The target is the Rop-like protein from Maribacter orientalis.

Target sequence: MKENLMENSKTQKERVNKILLIGQNIELTLKSILNLKPDLINSQQYEMASELHIVELKIKEAQIKLKKYVKKNTADNNVYKT

Starting minibinder: DKLDKLIEEFEELMEEYKKKLDELNKAAGGNFFKSLKSEGPDPSKRRRVMFAVKAFIAVQNRKADVALAIFDELEEEN

This is the structural model for those sequences.
Amino acid sequence: MKENLMENSKTQKERVNKILLIGQNIELTLKSILNLKPDLINSQQYEMASELHIVELKIKEAQIKLKKYVKKNTADNNVYKT
Amino acid sequence: DKLDKLIEEFEELMEEYKKKLDELNKAAGGNFFKSLKSEGPDPSKRRRVMFAVKAFIAVQNRKADVALAIFDELEEEN
Repeated sequence: MKENLMENSKTQKERVNKILLIGQNIELTLKSILNLKPDLINSQQYEMASELHIVELKIKEAQIKLKKYVKKNTADNNVYKT
Repeated sequence: DKLDKLIEEFEELMEEYKKKLDELNKAAGGNFFKSLKSEGPDPSKRRRVMFAVKAFIAVQNRKADVALAIFDELEEEN
């Protein structure tokens, strides 16, 4: 049905937009982590600094996966415009 | 749908992040690294800042886990 295809296309665009906003949030998250971690180390809060470092590694991995998704999805957007 | 639920969870964590950041700023008076240092006059304030920092880290850790789950799910769909 024509209406179902249009709703699926709109839902995919809304999902892609949400994923891109999540990507912006994790980029800001990384910046805040990199600013906070030295302060924790300088305050001798080594346990919290270690916990924050684990989060940093997870965020960097997520950014790698996001870059692959954005690159692929940009190339694939033309499939839904026809 | 599993992906939509993960996205909703991340959006909730974005709001929780804002709340924890606001609580951290209030506890620290705008410059929280000074409040983390061992100063003599107010151990109660330092403890509040410590808890706020721990809560902030916990939210960021959960956001990272959910983000990884989202992107793992996207790889499986594609």

Nothing here has been measured: every structure and every outcome is a computed prediction.

## Mutant 1

We begin with F10I+K54M+L74V+E77V. The binder's F10 rests against target I22, N25 and I26, K54 against M48, and L74 against I19 and Y69, while E77 only grazes R15.

The predicted interaction loses a great deal of strength against the starting design, which we keep. No reliable bound structure emerges. Removing the F10 ring from a largely nonpolar patch may hurt, but we cannot separate that from the other swaps.

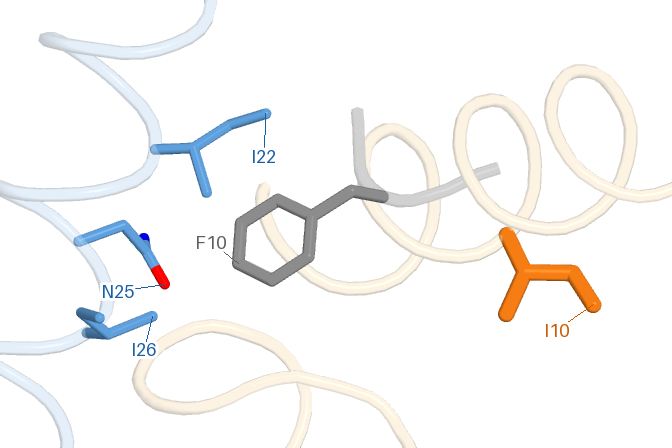
F10I is laid onto the earlier design's pose, with the old side chain gray, the new one orange, and target I22, N25 and I26 blue. Here and below, any dashes link polar atoms that lie close in one sampled model; the text counts only contacts that most of the models share.

## Mutant 2

Next comes L74A+E75L, in the binder's third helix. L74 touches target I19 and Y69, and E75 hardly reaches target K65.

For binding, the pair is predicted to be beneficial, and we carry it forward. A74 keeps the Y69 contact. L75 lies along target K65, K68 and Y69, with a backbone hydrogen bond to K72. Binder F71 also gains target I19, I22 and I26, although binder E11 and A64 lose some packing. Lysines have long hydrocarbon stems, which probably suit leucine, and the small alanine may let F71 settle closer.

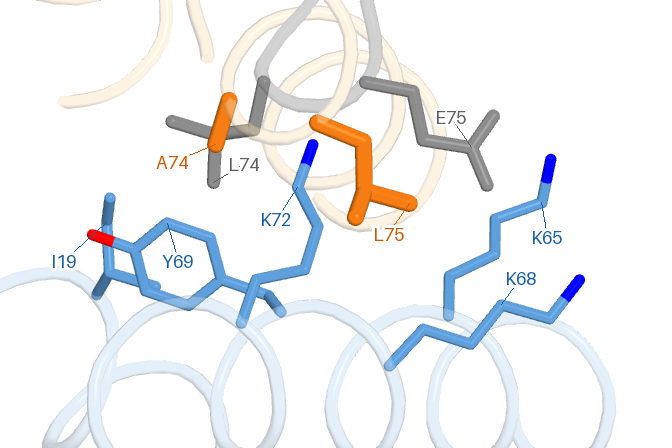
E75L and L74A are shown with target I19, K65, K68, Y69 and K72.

## Mutant 3

Now consider F10V+F56Y+L68W+F71L. Binder F10 covers target I22, N25 and I26, and F56 meets target L36. L68 lies against target K58, E61, A62 and K65, while F71 spans I19, I22, I26, A62, K65 and L66.

The computed effect on binding is strongly unfavorable, so we keep none of these swaps. Without a trustworthy pose we can only speculate: shrinking both F10 and F71 may hollow out the interface, or tryptophan may crowd it.

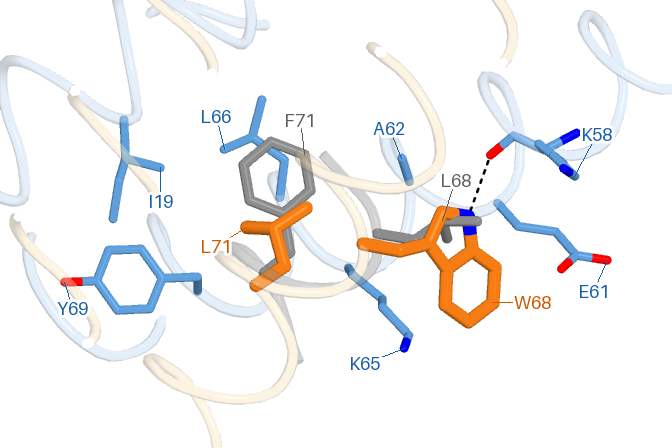
F71L and L68W are shown with target I19, K58, E61, A62, K65, L66 and Y69.

## Mutant 4

Here we have I7R+L68F. I7, in the binder's first helix, leans on target K18 and I22, and L68 on target K58, E61, A62 and K65.

The predicted verdict is a badly impaired binder, and we set it aside. R7 still touches the same residues, but brings a positive charge close to K18. F68 loses K58, and the salt bridge from binder D4 to target R15 disappears. Charge repulsion is a plausible cause, though the arginine is not tested alone.

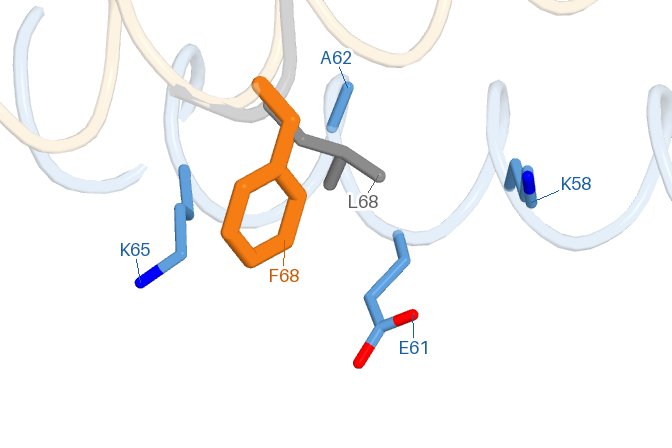
L68F is shown with target K58, E61, A62 and K65.

## Mutant 5

Q60S changes a glutamine in the binder's third helix that sits against target T29.

Taken on its own, Q60S appears to favor binding in the prediction, and it joins the best design so far. The serine only brushes target T29 and V55. Elsewhere, binder Y17 now meets T29 and hydrogen-bonds to target S32, and binder F32 reaches target D39, while binder F33 and K37 lose contacts. Perhaps the shorter side chain helps by making room for Y17.

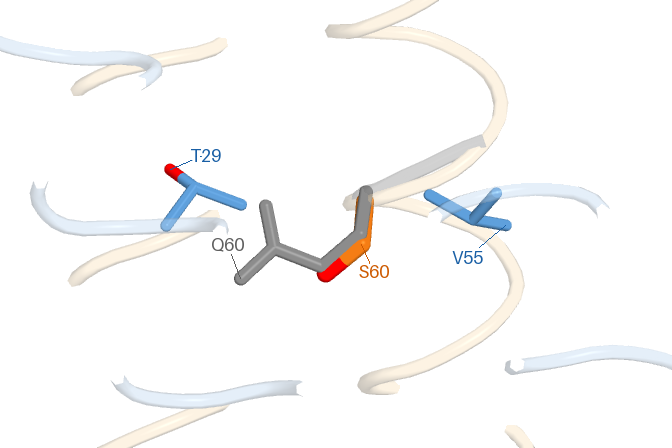
Q60S is shown with target T29 and V55.

## Mutant 6

V53L lengthens a binder side chain that nestles against target L40 and M48.

When it enters the best design so far, predicted binding holds steady, and we stay with valine. Leucine touches the same residues, so its extra carbon seems to find nothing more to cover.

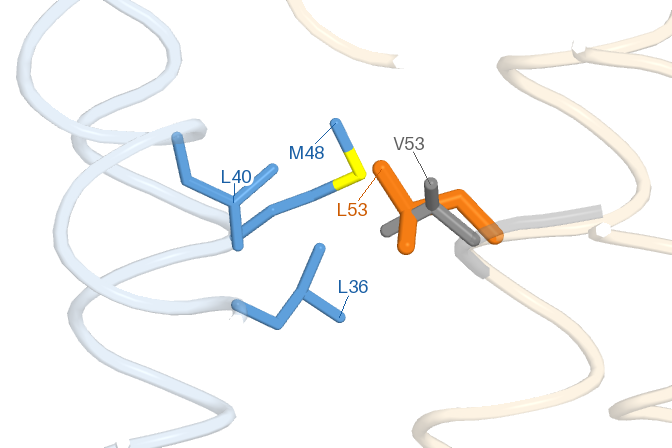
V53L is shown with target L36, L40 and M48.

## Mutant 7

Let's turn to D4E+F10M+Y17F+D65F. Binder D4 and D65 form salt bridges with target R15 and K58, respectively. F10 contacts target I22, N25 and I26, and Y17 touches target T29 and hydrogen-bonds to S32.

The modelled interaction keeps about the strength of the best design so far, which stays unchanged. E4 preserves its salt bridge, M10 retains only I22, F17 retains only T29, and F65 finds no stable partner. Binder F56 gains target S32 and I33, which might offset some of the losses.

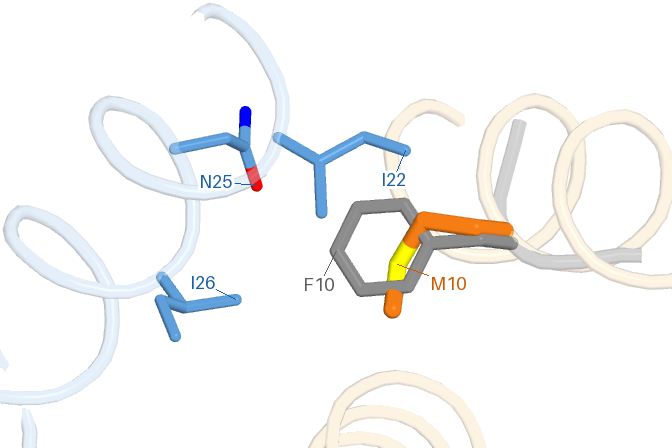
F10M is shown with target I22, N25 and I26.

## Mutant 8

K37E+F71M alters a binder loop lysine that skims target S43, along with the ring lying among target I19, I22, I26, A62 and L66.

For binding, the pair is predicted to be neutral, and we leave it behind. E37 remains at the fringe. M71 gives up I22 and I26 but touches target I19, A62, K65 and L66. Being long, flexible and nonpolar, methionine can probably do much of the ring's job.

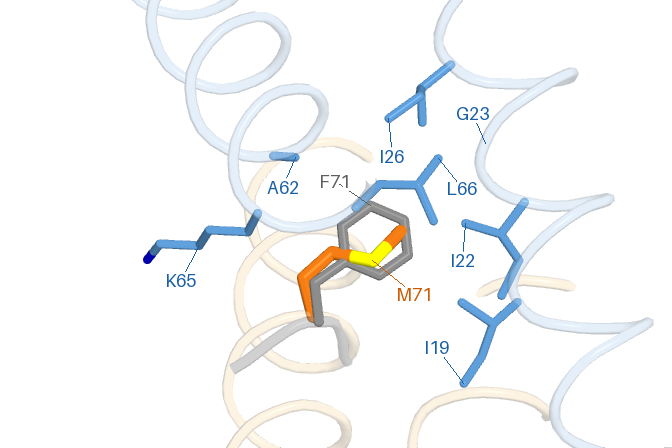
F71M is shown with target I19, I22, G23, I26, A62, K65 and L66.

## Mutant 9

I70V trims a carbon from a binder residue that contacts target I22.

The computed effect on binding is essentially null, so this mutant is not adopted. Valine still reaches I22, suggesting that the extra carbon contributes little.

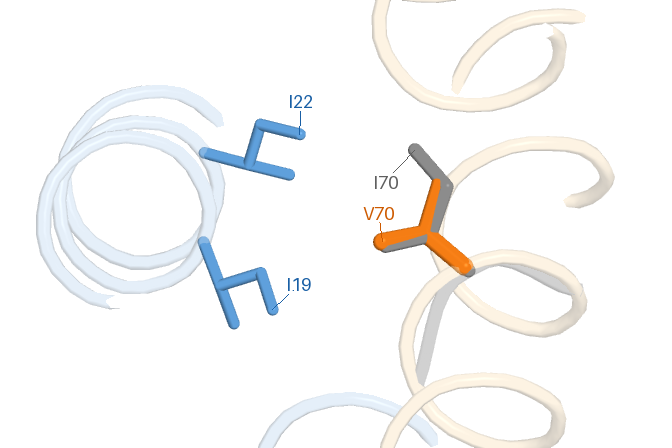
I70V is shown with target I19 and I22.

## Mutant 10

Now take M50I+F56Y+I70V+N78S. Binder M50 touches target Q45 and M48, F56 touches target L36, and I70 touches I22. The binder's terminal N78 has a backbone hydrogen bond to target K72.

The predicted verdict is an improved binder, and all four swaps go forward. I50 keeps only M48, and V70 keeps I22. Y56 holds on to L36 and hydrogen-bonds to target S32, as binder Y17 loses its own bond there. S78 retains the backbone bond and adds hydrogen bonding and packing with K72. Since I70V alone looks neutral, the new hydroxyl groups are plausible contributors, but neither is isolated.

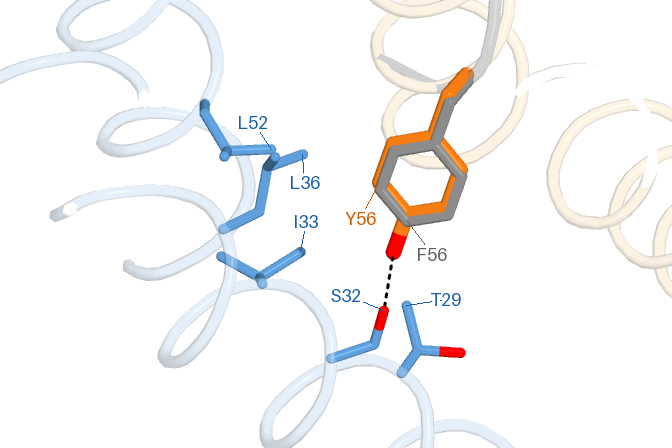
F56Y is shown with target T29, S32, I33, L36 and L52.

## Mutant 11

Next is F32K+L68I. F32, in the binder's second helix, covers target L36, D39 and L40. Binder L68 lies against target K58, E61, A62 and K65.

Taken together, the swaps appear binding-neutral in the prediction, and we keep neither. I68 preserves leucine's contacts, while K32 has no lasting hold on the target. Binder F33 picks up target L36, so the neighboring ring may be filling in.

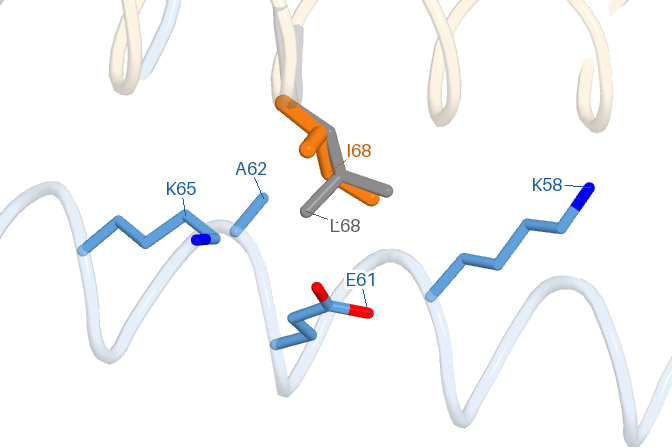
L68I is shown with target K58, E61, A62 and K65.

## Mutant 12

In E11S+A67R, we change a binder glutamate that just brushes target K18 and an alanine that sits against target I26.

When these enter the best design so far, predicted binding declines sharply, and we discard them. There is no dependable pose to inspect. The likelier culprit is A67R, which puts a long, charged side chain where a methyl group meets a hydrophobic surface, though E11S may share the blame.

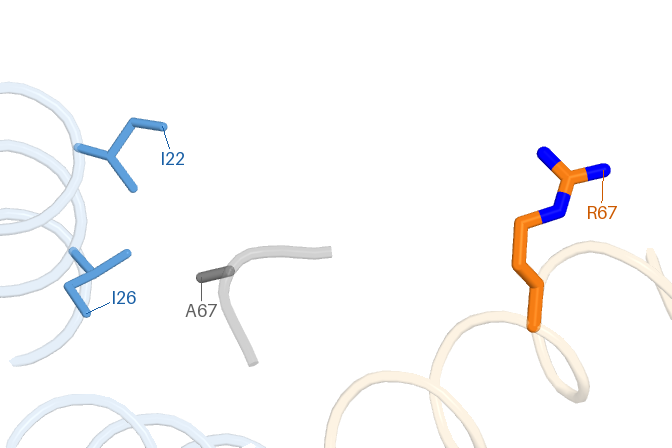
A67R is laid onto the earlier design's pose, with target I22 and I26.

## Mutant 13

Consider K54E+L68Y. Binder K54 rests on target M48, and L68 on target K58, E61, A62 and K65.

The predicted interaction is about as strong as that of the best design so far, which we retain. E54 still meets M48, so that contact probably depends little on charge. Y68 loses K58 and keeps the rest, just as F68 does in mutant 4. A ring can apparently fit here, which strengthens our suspicion of I7R in that earlier loss.

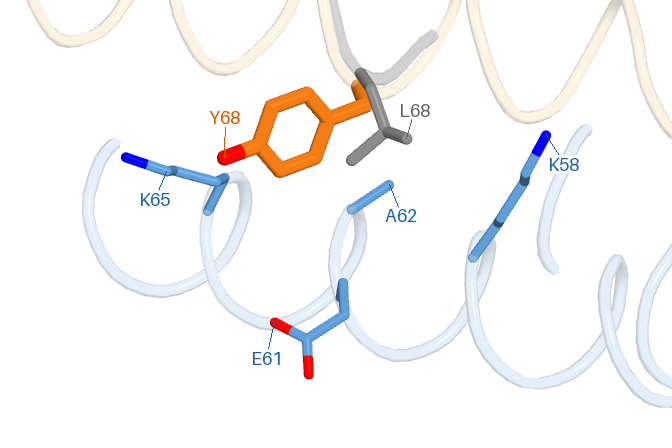
L68Y is shown with target K58, E61, A62 and K65.

## Mutant 14

V53G+L75E changes two distant points on the binder's third helix. V53 contacts target L40 and M48, and L75 contacts target K65, K68 and Y69.

For binding, this pair is predicted to be highly detrimental, and it is dropped. No convincing complex emerges. Glycine removes the side chain and tends to destabilize helices, while glutamate reverses a swap from mutant 2. Both may cost nonpolar packing, but we cannot apportion the damage.

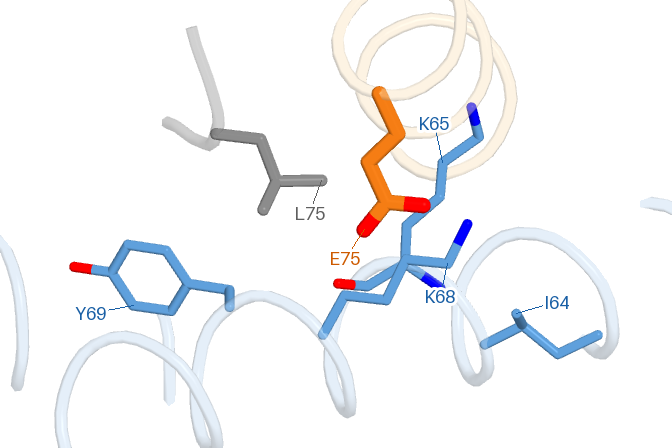
L75E is laid onto the earlier design's pose, with target I64, K65, K68 and Y69.

## Mutant 15

I7V shortens the binder side chain that leans on target K18 and I22.

On its own, I7V appears neutral for predicted binding, and isoleucine stays. Valine keeps both partners. Set beside I7R, this suggests that the position accepts a slightly smaller nonpolar residue more readily than a long, positive one.

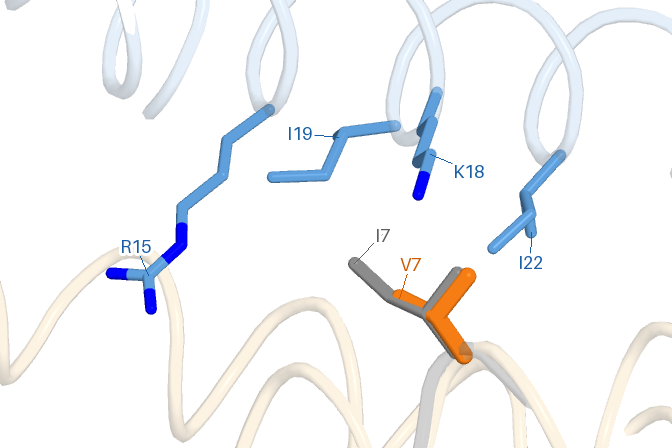
I7V is shown with target R15, K18, I19 and I22.

## Mutant 16

D1G+D72A removes two negative charges from the binder. D1 forms a salt bridge with target R15, and D72 both lies against target K65 and pairs with its charge.

With these swaps in the best design so far, predicted binding holds steady, and we do not adopt them. G1 has no consistent contact, while A72 still touches K65. These salt bridges may be worth little because water competes for exposed charges, and binder D4 remains to pair with R15.

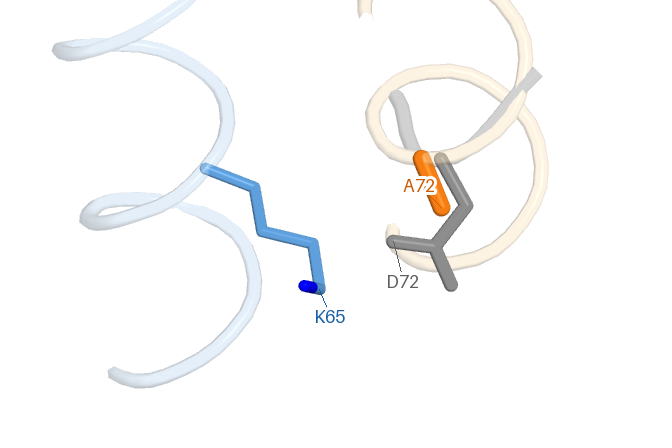
D72A is shown with target K65.

## What this target wants

The best design overall carries M50I+F56Y+Q60S+I70V+L74A+E75L+N78S. It is predicted to bind far better than the start, and its interface is modelled with confidence.

Final sequence: DKLDKLIEEFEELMEEYKKKLDELNKAAGGNFFKSLKSEGPDPSKRRRVIFAVKAYIAVSNRKADVALAVFDEALEES

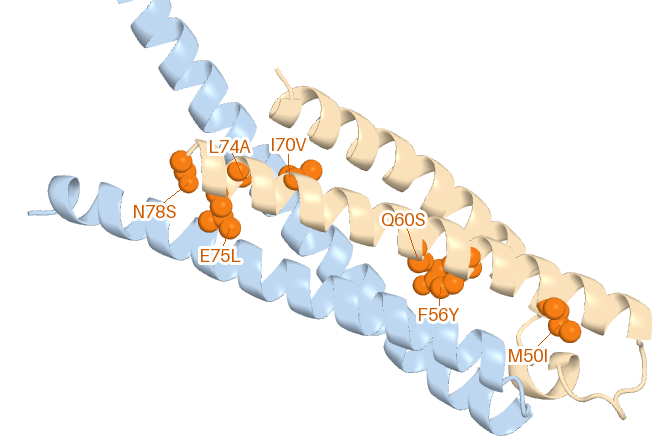
The whole final complex shows the target in pale blue and the binder in pale orange, with side chains that differ from the start as orange spheres.

The predictions favor a long, mostly nonpolar binder face. Around target I19, I22 and I26, they favor large hydrophobic residues at binder positions 10 and 71. Methionine is tolerated in place of either phenylalanine, whereas branched replacements occur only in combinations that fare much worse. Nearby, binder positions 7 and 70 take isoleucine or valine. Farther along, binder V53 and I57 cover the patch around target M48, with leucine also acceptable at 53. Binder position 68 accommodates leucine, isoleucine or tyrosine.

The predicted gains come with small residues at binder positions 60 and 74, leucine at 75 beside target Y69, and hydroxyl groups at 56 and 78 facing target S32 and K72. Of these, only serine at 60 earns credit on its own. The salt bridges from binder positions 1, 65 and 72 look dispensable in the combinations tried.

What should we avoid? The evidence comes from combined swaps, but the predictions argue against a positive charge at binder position 7 beside target K18, a bulky charged residue at binder position 67, and stripping the nonpolar side chains from 53 and 75 together.